Target, a YlxR domain-containing protein from the Terrabacteria group (possibly one domain of it): MKPNYRRCISCRKVGLKQDFWRIVRVFPSGKVQLDEGMGRSAYICPQVTCLQAANKKNRLGRSLQASVPEALYQTLWQRLAPSHHQNQIPG

Starting design, a 68-residue minibinder: QALRRLRRLSRSNRTMVAMLLNATAEMSRREMEAYFRLLIRQAEQSGETGLAEALRVARELARRRFMQ

The two are predicted to dock like this:
């Protein structure tokens, strides 16, 4: 597998690392957070099916060997909503 | 009717419904409807009929915010 490729923990689809949400257990603090940080990581497709599968089975907690805060899941649920209703700066 | 359907959902799907209600709380009706339409389509295209039902329950509960 190419070095920029990752696998979704829910559906196992392989793709480019930027195509996934990244959840990281930051070393050495052990804090679990989104997007940034160095440490053990898990990747999920940005789709409702993959997010709910991960939540139902606690796949993130098991993969990261850590408790995943409820607020992190809440942020991911909110990210499923694309924002297309506002006039935004082009590009 | 939506409350009876909610009680029949699995625990994980009831938790999801609560999170979806929170995630959509600040949306306009148009935004909220588009949000759920997208997620329900994803669930249906994946053959996840139980998830699609839970999403429909969440949508009906969210719609209550706009009732007169």
């Amino acid at each position: 597998m190419k070095p920029n490729y990752r696998r979704c923990i829910s559906c196992r689809k392989v793709g480019l690392k930027q195509d996934f949400w990244r959840i990281v257990r930051v070393f050495p603090s052990g804090k679990v957070q989104l997007d940034e940080g160095m440490g053990r990581s898990a990747y999920i497709c940005p789709q409702v099916t993959c997010l709910q599968a991960a939540n139902k089975k606690n796949r993130l907690g098991r993969s990261l060997q850590a408790s995943v805060p409820e607020a992190l899941y809440q942020t991911l649920w909110q990210r499923l909503a694309p924002s297309h209703h506002q006039n935004q700066i082009p590009g | 009717q939506a409350l009876r359907r909610l009680r029949r959902l699995s625990r994980s799907n009831r938790t999801m419904v609560a999170m979806l209600l929170n995630a959509t709380a600040e949306m306009s009706r148009r935004e909220m409807e588009a949000y759920f339409r997208l997620l329900i389509r994803q669930a249906e295209q994946s053959g996840e009929t139980g998830l699609a039902e839970a999403l429909r329950v969440a949508r009906e509960l969210a719609r209550r915010r706009f009732m007169q």

The site spanned two helical stretches of the target, one bearing Val48, Thr49 and Gln52, the other Glu70, Tyr73, Gln74, Trp77, Gln78 and Leu80, together with adjoining loops. The binder met this surface with its second, third and fourth helices.

All structures and outcomes here were computed predictions, and none was measured in a laboratory. Each mutant carried one binder substitution and was compared with the parent sequence, the best design up to that point.

## Tyr35 to Gly

Tyr35, on the binder's third helix, hydrogen-bonded to the backbone of target Trp77 and lay against target Leu80 and Ala81. The Gly mutant was predicted to underperform the parent sequence. Gly35 only grazed target Pro82, so losing both the ring and its hydroxyl was the likely cause.

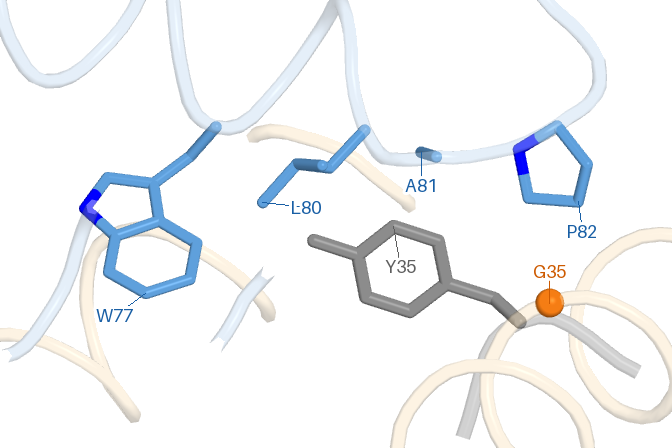
Tyr35 to Gly, with the old side chain in gray, the new residue in orange and target Trp77, Leu80, Ala81 and Pro82 in blue. In every panel, a dashed line is a polar contact in that particular model; the description keeps to bonds found in a majority of the models.

## Met19 to Val

Met19, on the binder's second helix, touched target Glu70, Tyr73, Gln74 and Trp77, with a backbone hydrogen bond to Gln74. As modelled, Val appeared to leave the binder far worse at binding. No reliable bound arrangement emerged, perhaps because Val is too short for this patch and suits helices poorly.

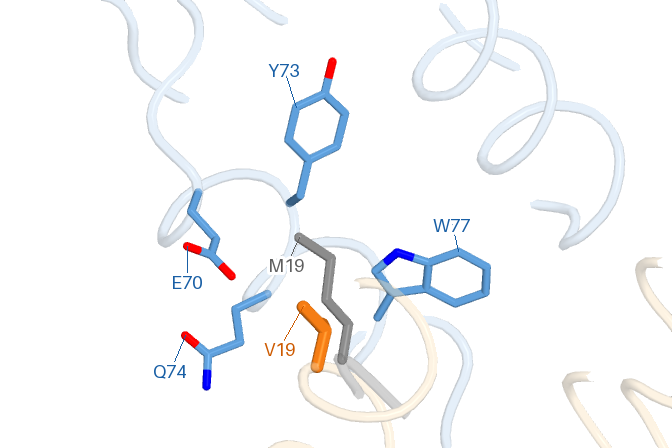
Met19 to Val, with target Glu70, Tyr73, Gln74 and Trp77.

## Leu39 to Tyr

Leu39, on the binder's third helix, rested against target Val48 and Leu80. In the Tyr mutant, predicted recognition of the target was far poorer. The binder could not be placed with confidence, suggesting that this nonpolar spot had no room for a large, hydroxyl-bearing ring.

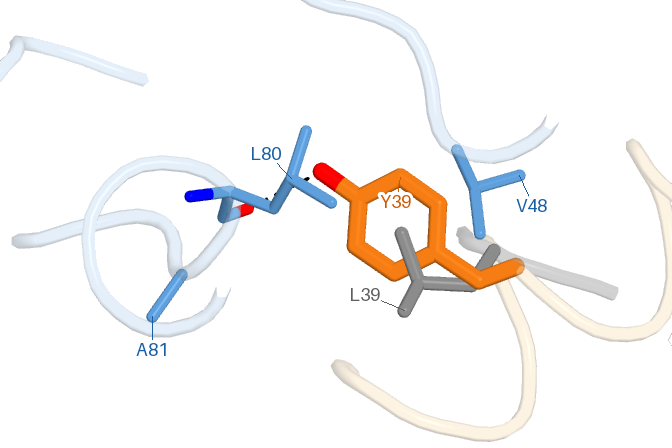
Leu39 to Tyr, with target Val48, Leu80 and Ala81.

## Leu55 to Met

Leu55, on the binder's fourth helix, touched target Val48. Substitution with Met was expected to weaken binding. Met55 kept that contact, but binder Leu39 traded target Val48 for Trp77 and Ala81, and binder Met19 lost its backbone hydrogen bond, among other shifts. The longer side chain may have disturbed how the helices were seated.

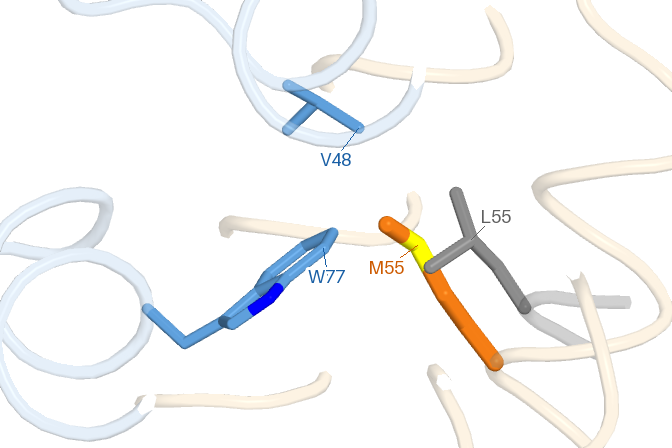
Leu55 to Met, with target Val48 and Trp77.

## Ala18 to Arg

Ala18, on the binder's second helix, had no consistent contact with the target. The Arg mutant was predicted to outperform the parent sequence and replaced it. Arg18 formed a salt bridge with target Glu70, so the gain probably came from a long, positive side chain reaching an acid that Ala could not.

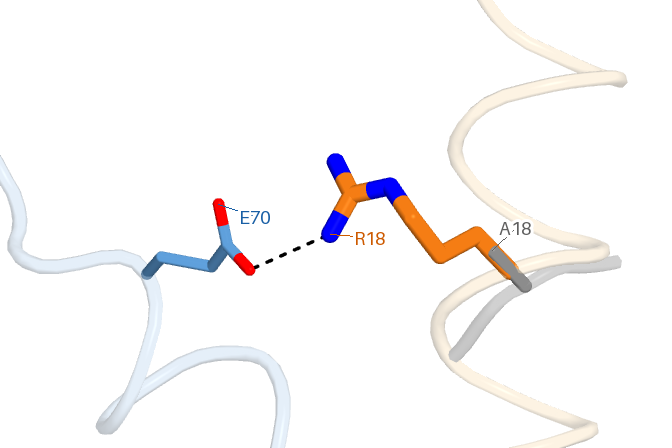
Ala18 to Arg, with target Glu70.

## Leu39 to Ile

Binder Leu39 still bridged target Val48 and Leu80. In the model, Ile appeared to leave binding about the same, and Leu was retained. Ile39 touched the same pair, suggesting that size and hydrophobicity mattered more here than the position of the branch.

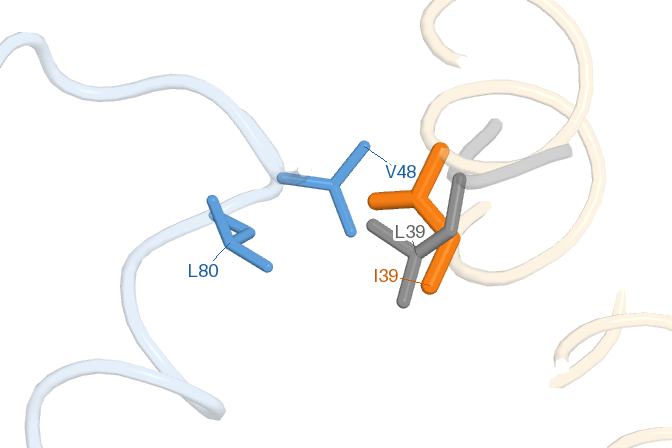
Leu39 to Ile, with target Val48 and Leu80.

## Ser12 to Tyr

Ser12, on the binder's second helix, made a backbone hydrogen bond to target Gln52 and touched target Lys56. In the Tyr mutant, computed recognition was poorer. Tyr12 stayed against Lys56 but lost the hydrogen bond, possibly because the bulky ring nudged the helix away.

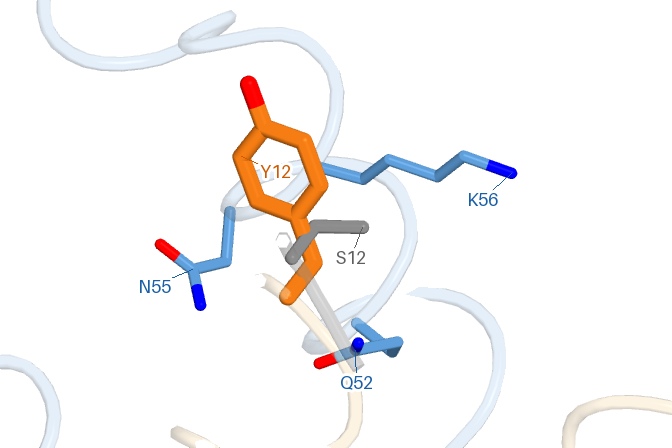
Ser12 to Tyr, with target Gln52, Asn55 and Lys56.

## Leu55 to Tyr

Binder Leu55 met the target only at Val48. Substitution with Tyr was expected to weaken binding greatly. The prediction gave no dependable complex. Together with the Met result, this suggested a confined space that could not accept a longer side chain.

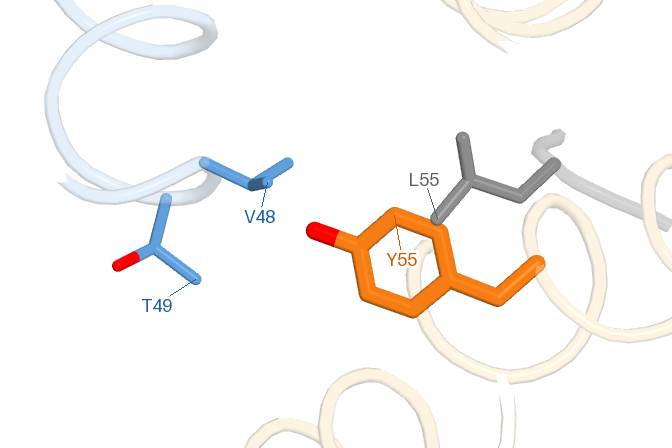
Leu55 to Tyr, with target Val48 and Thr49.

## Asn22 to Glu

Asn22, on the binder's second helix, lay against target Gln74. The Glu mutant was predicted to fall far below the parent sequence. Glu22 hydrogen-bonded to Gln74 but brought a negative charge close to target Glu70, and the repulsion probably outweighed the new bond.

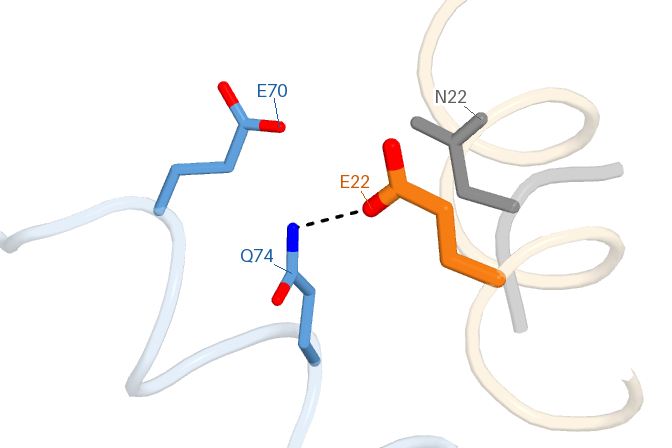
Asn22 to Glu, with target Glu70 and Gln74.

## Asn22 to Arg

Binder Asn22, in contact with target Gln74, was next changed to Arg. As modelled, the binder appeared worse at binding. Arg22 still touched Gln74 but formed no salt bridge, and binder Leu38 parted from target Pro82. Positive charge seemed less damaging than negative, though the extra length may have spoiled the fit.

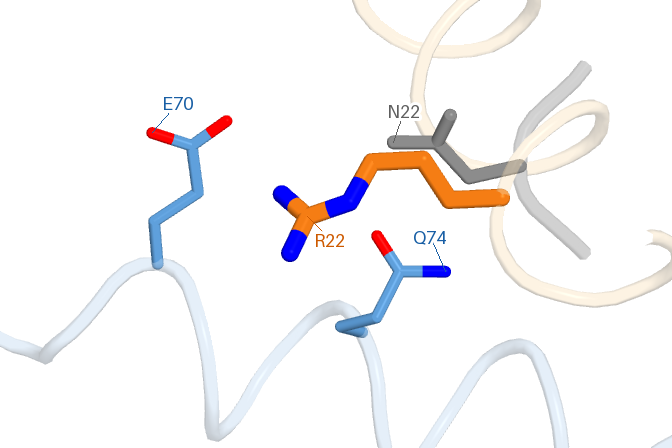
Asn22 to Arg, with target Glu70 and Gln74.

## Met19 to Phe

Binder Met19 sat among target Glu70, Tyr73, Gln74 and Trp77. In the Phe mutant, predicted recognition was better, and Phe19 joined Arg18 in the parent sequence. Its partners and backbone hydrogen bond were unchanged, so the contacts alone did not explain the gain. A rigid ring may have fitted more snugly beside the target's aromatic residues.

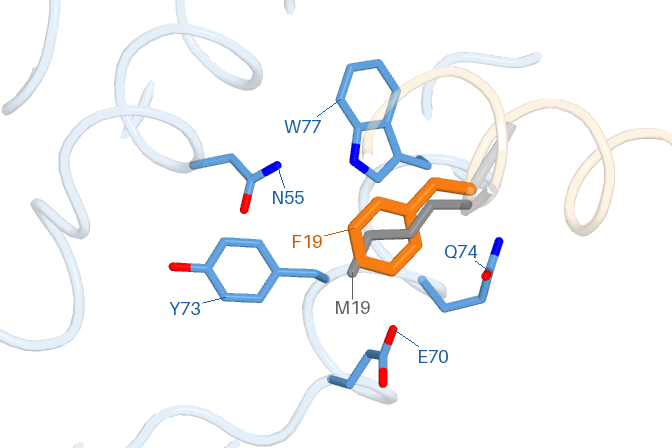
Met19 to Phe, with target Asn55, Glu70, Tyr73, Gln74 and Trp77.

## Phe19 to Trp

Binder Phe19 now occupied that patch, hydrogen-bonded through the backbone to target Gln74. Substitution with Trp was expected to weaken binding. Trp19 reached target Asn55 but lost Gln74 altogether, and binder Gln42 separated from target Gln47. The double ring was probably too large to sit as Phe had.

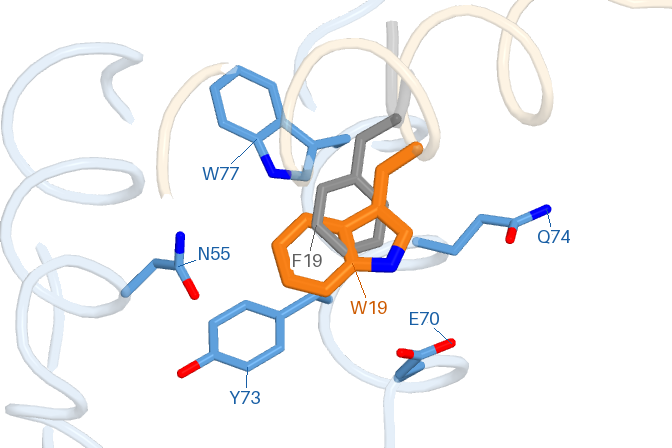
Phe19 to Trp, with target Asn55, Glu70, Tyr73, Gln74 and Trp77.

## Leu51 to Trp

Leu51, on the binder's fourth helix, nestled against target Val48, Thr49 and Gln52. The Trp mutant was predicted to underperform the parent sequence by a wide margin. Its placement on the target was uncertain, plausibly because the indole ring crowded a close-fitting contact.

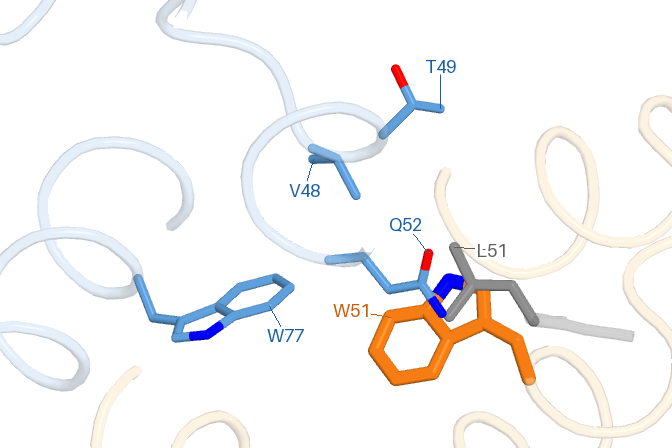
Leu51 to Trp, with target Val48, Thr49, Gln52 and Trp77.

## Asn22 to Ala

In the current parent sequence, binder Asn22 both touched and hydrogen-bonded to target Gln74. In the model, Ala appeared to leave the binder worse at binding. Ala22 merely brushed target Gln74 and Gln78, and a methyl group presumably could not replace the amide's reach and hydrogen bond.

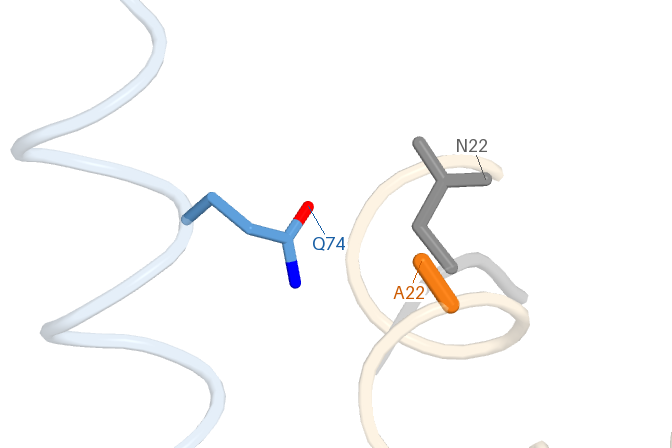
Asn22 to Ala, with target Gln74.

## Met16 to Ser

Met16, on the binder's second helix, leaned on target Gln52 and Trp77. In the Ser mutant, computed recognition was better, and the substitution was carried forward. Ser16 kept the Trp77 contact and hydrogen-bonded to Gln52. Binder Ser12 lost its backbone bond to Gln52, while binder Glu48 reached target Thr49. A small hydroxyl side chain probably suited the glutamine's amide better than Met had.

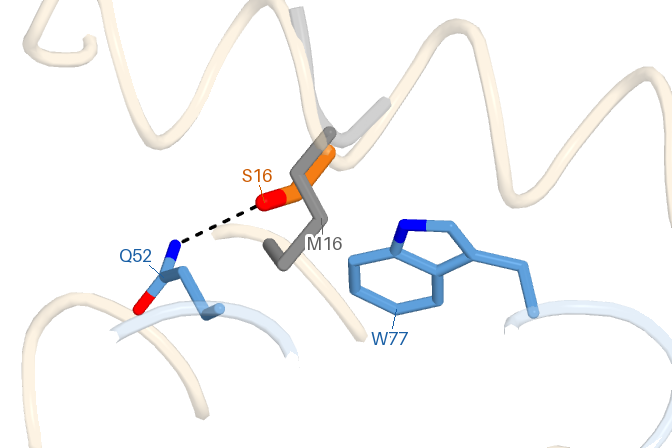
Met16 to Ser, with target Gln52 and Trp77.

## Tyr35 to Ile

Binder Tyr35 hydrogen-bonded to the backbone of target Trp77 and now covered target Leu80, Ala81 and Pro82. Substitution with Ile was expected to weaken binding. Ile35 retained only Ala81, and contacts elsewhere rearranged. Hydrophobicity alone apparently could not stand in for the long ring and its hydroxyl.

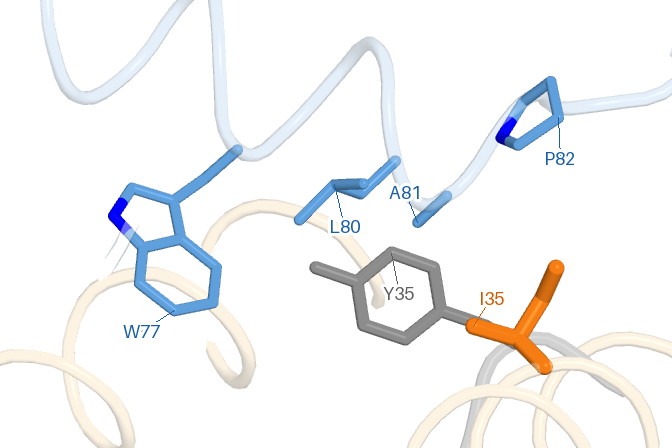
Tyr35 to Ile, with target Trp77, Leu80, Ala81 and Pro82.

## Phe19 to Ser

Binder Phe19 contacted target Glu70, Tyr73, Gln74 and Trp77. The Ser mutant was predicted to rank far below the parent sequence. No trustworthy binding mode was found, probably because a small polar residue left the aromatic patch uncovered.

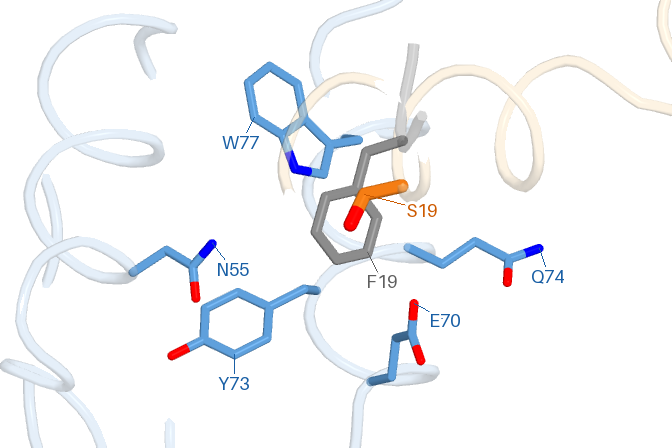
Phe19 to Ser, with target Asn55, Glu70, Tyr73, Gln74 and Trp77.

## Phe19 to Leu

Binder Phe19, whose partners included target Tyr73 and Trp77, was changed to Leu. As modelled, the binder appeared far worse at binding. Leu19 touched target Glu70, Gln74 and Trp77 but lost Tyr73 and the backbone hydrogen bond. It seemed to lack the reach of Met or Phe.

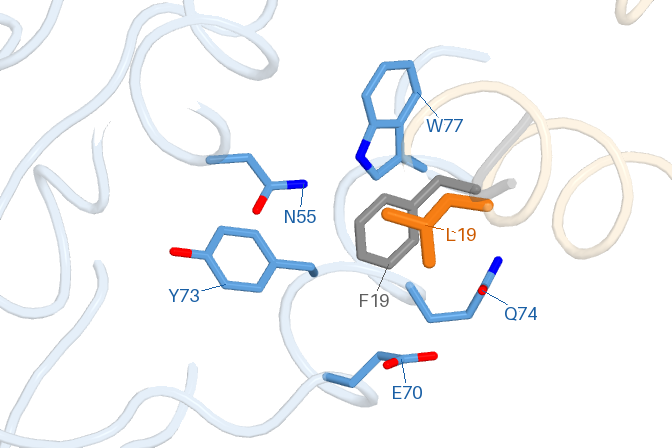
Phe19 to Leu, with target Asn55, Glu70, Tyr73, Gln74 and Trp77.

## Phe19 to Asn

Binder Phe19 spanned the target patch from Glu70 to Trp77. In the Asn mutant, predicted recognition was far poorer. Asn19 hydrogen-bonded to target Gln74 and touched Trp77 but missed Glu70 and Tyr73, while binder Asn22 lost its own bond to Gln74. A polar contact apparently could not make up for the missing ring.

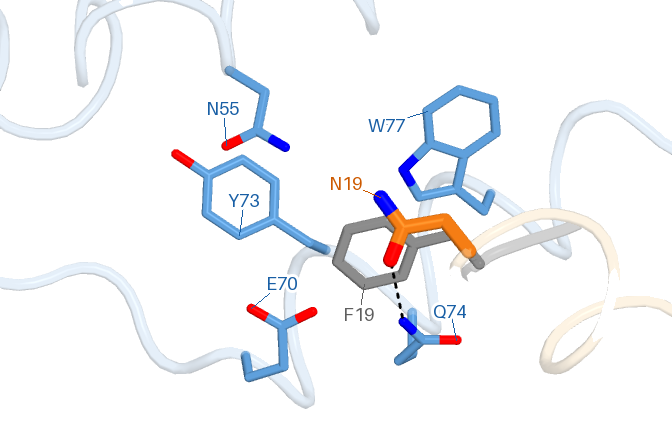
Phe19 to Asn, with target Asn55, Glu70, Tyr73, Gln74 and Trp77.

## Final design and target preferences

The best design combined Met16 to Ser, Ala18 to Arg and Met19 to Phe. It was predicted to bind far better than the starting design, with a confidently modelled interface.

Final sequence: QALRRLRRLSRSNRTSVRFLLNATAEMSRREMEAYFRLLIRQAEQSGETGLAEALRVARELARRRFMQ

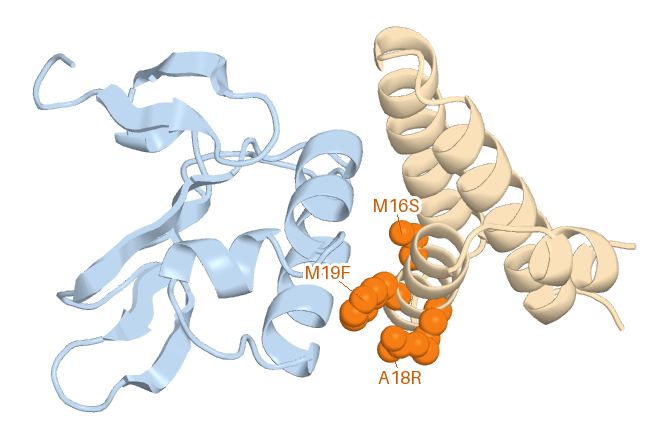
The final complex, with the target in pale blue, the binder in pale orange and side chains that differ from the start as orange spheres.

The predictions favored an interface built on aromatic residues at binder positions 19 and 35. Position 19 preferred Phe against target Tyr73 and Trp77, with Met and Trp poorer and shorter or polar residues far poorer. Position 35 preferred Tyr, which combined nonpolar contact around target Leu80 with a hydrogen bond to the target backbone. Near target Val48, they favored medium-sized aliphatic residues: Leu or Ile at binder position 39, and Leu at 51 and 55, although Leu55 was not among the final design's direct contacts.

Around this core, the predictions favored matched polar partners: binder Ser16 for target Gln52, binder Arg18 for target Glu70, and the compact, neutral binder Asn22 for target Gln74. Binder Asn13 and Gln42 also supplied hydrogen bonds but were not varied. The predictions disfavored bulky rings at binder positions 12, 39, 51 and 55, small side chains at 19 and 35, and charged residues at 22, especially an acid close to target Glu70.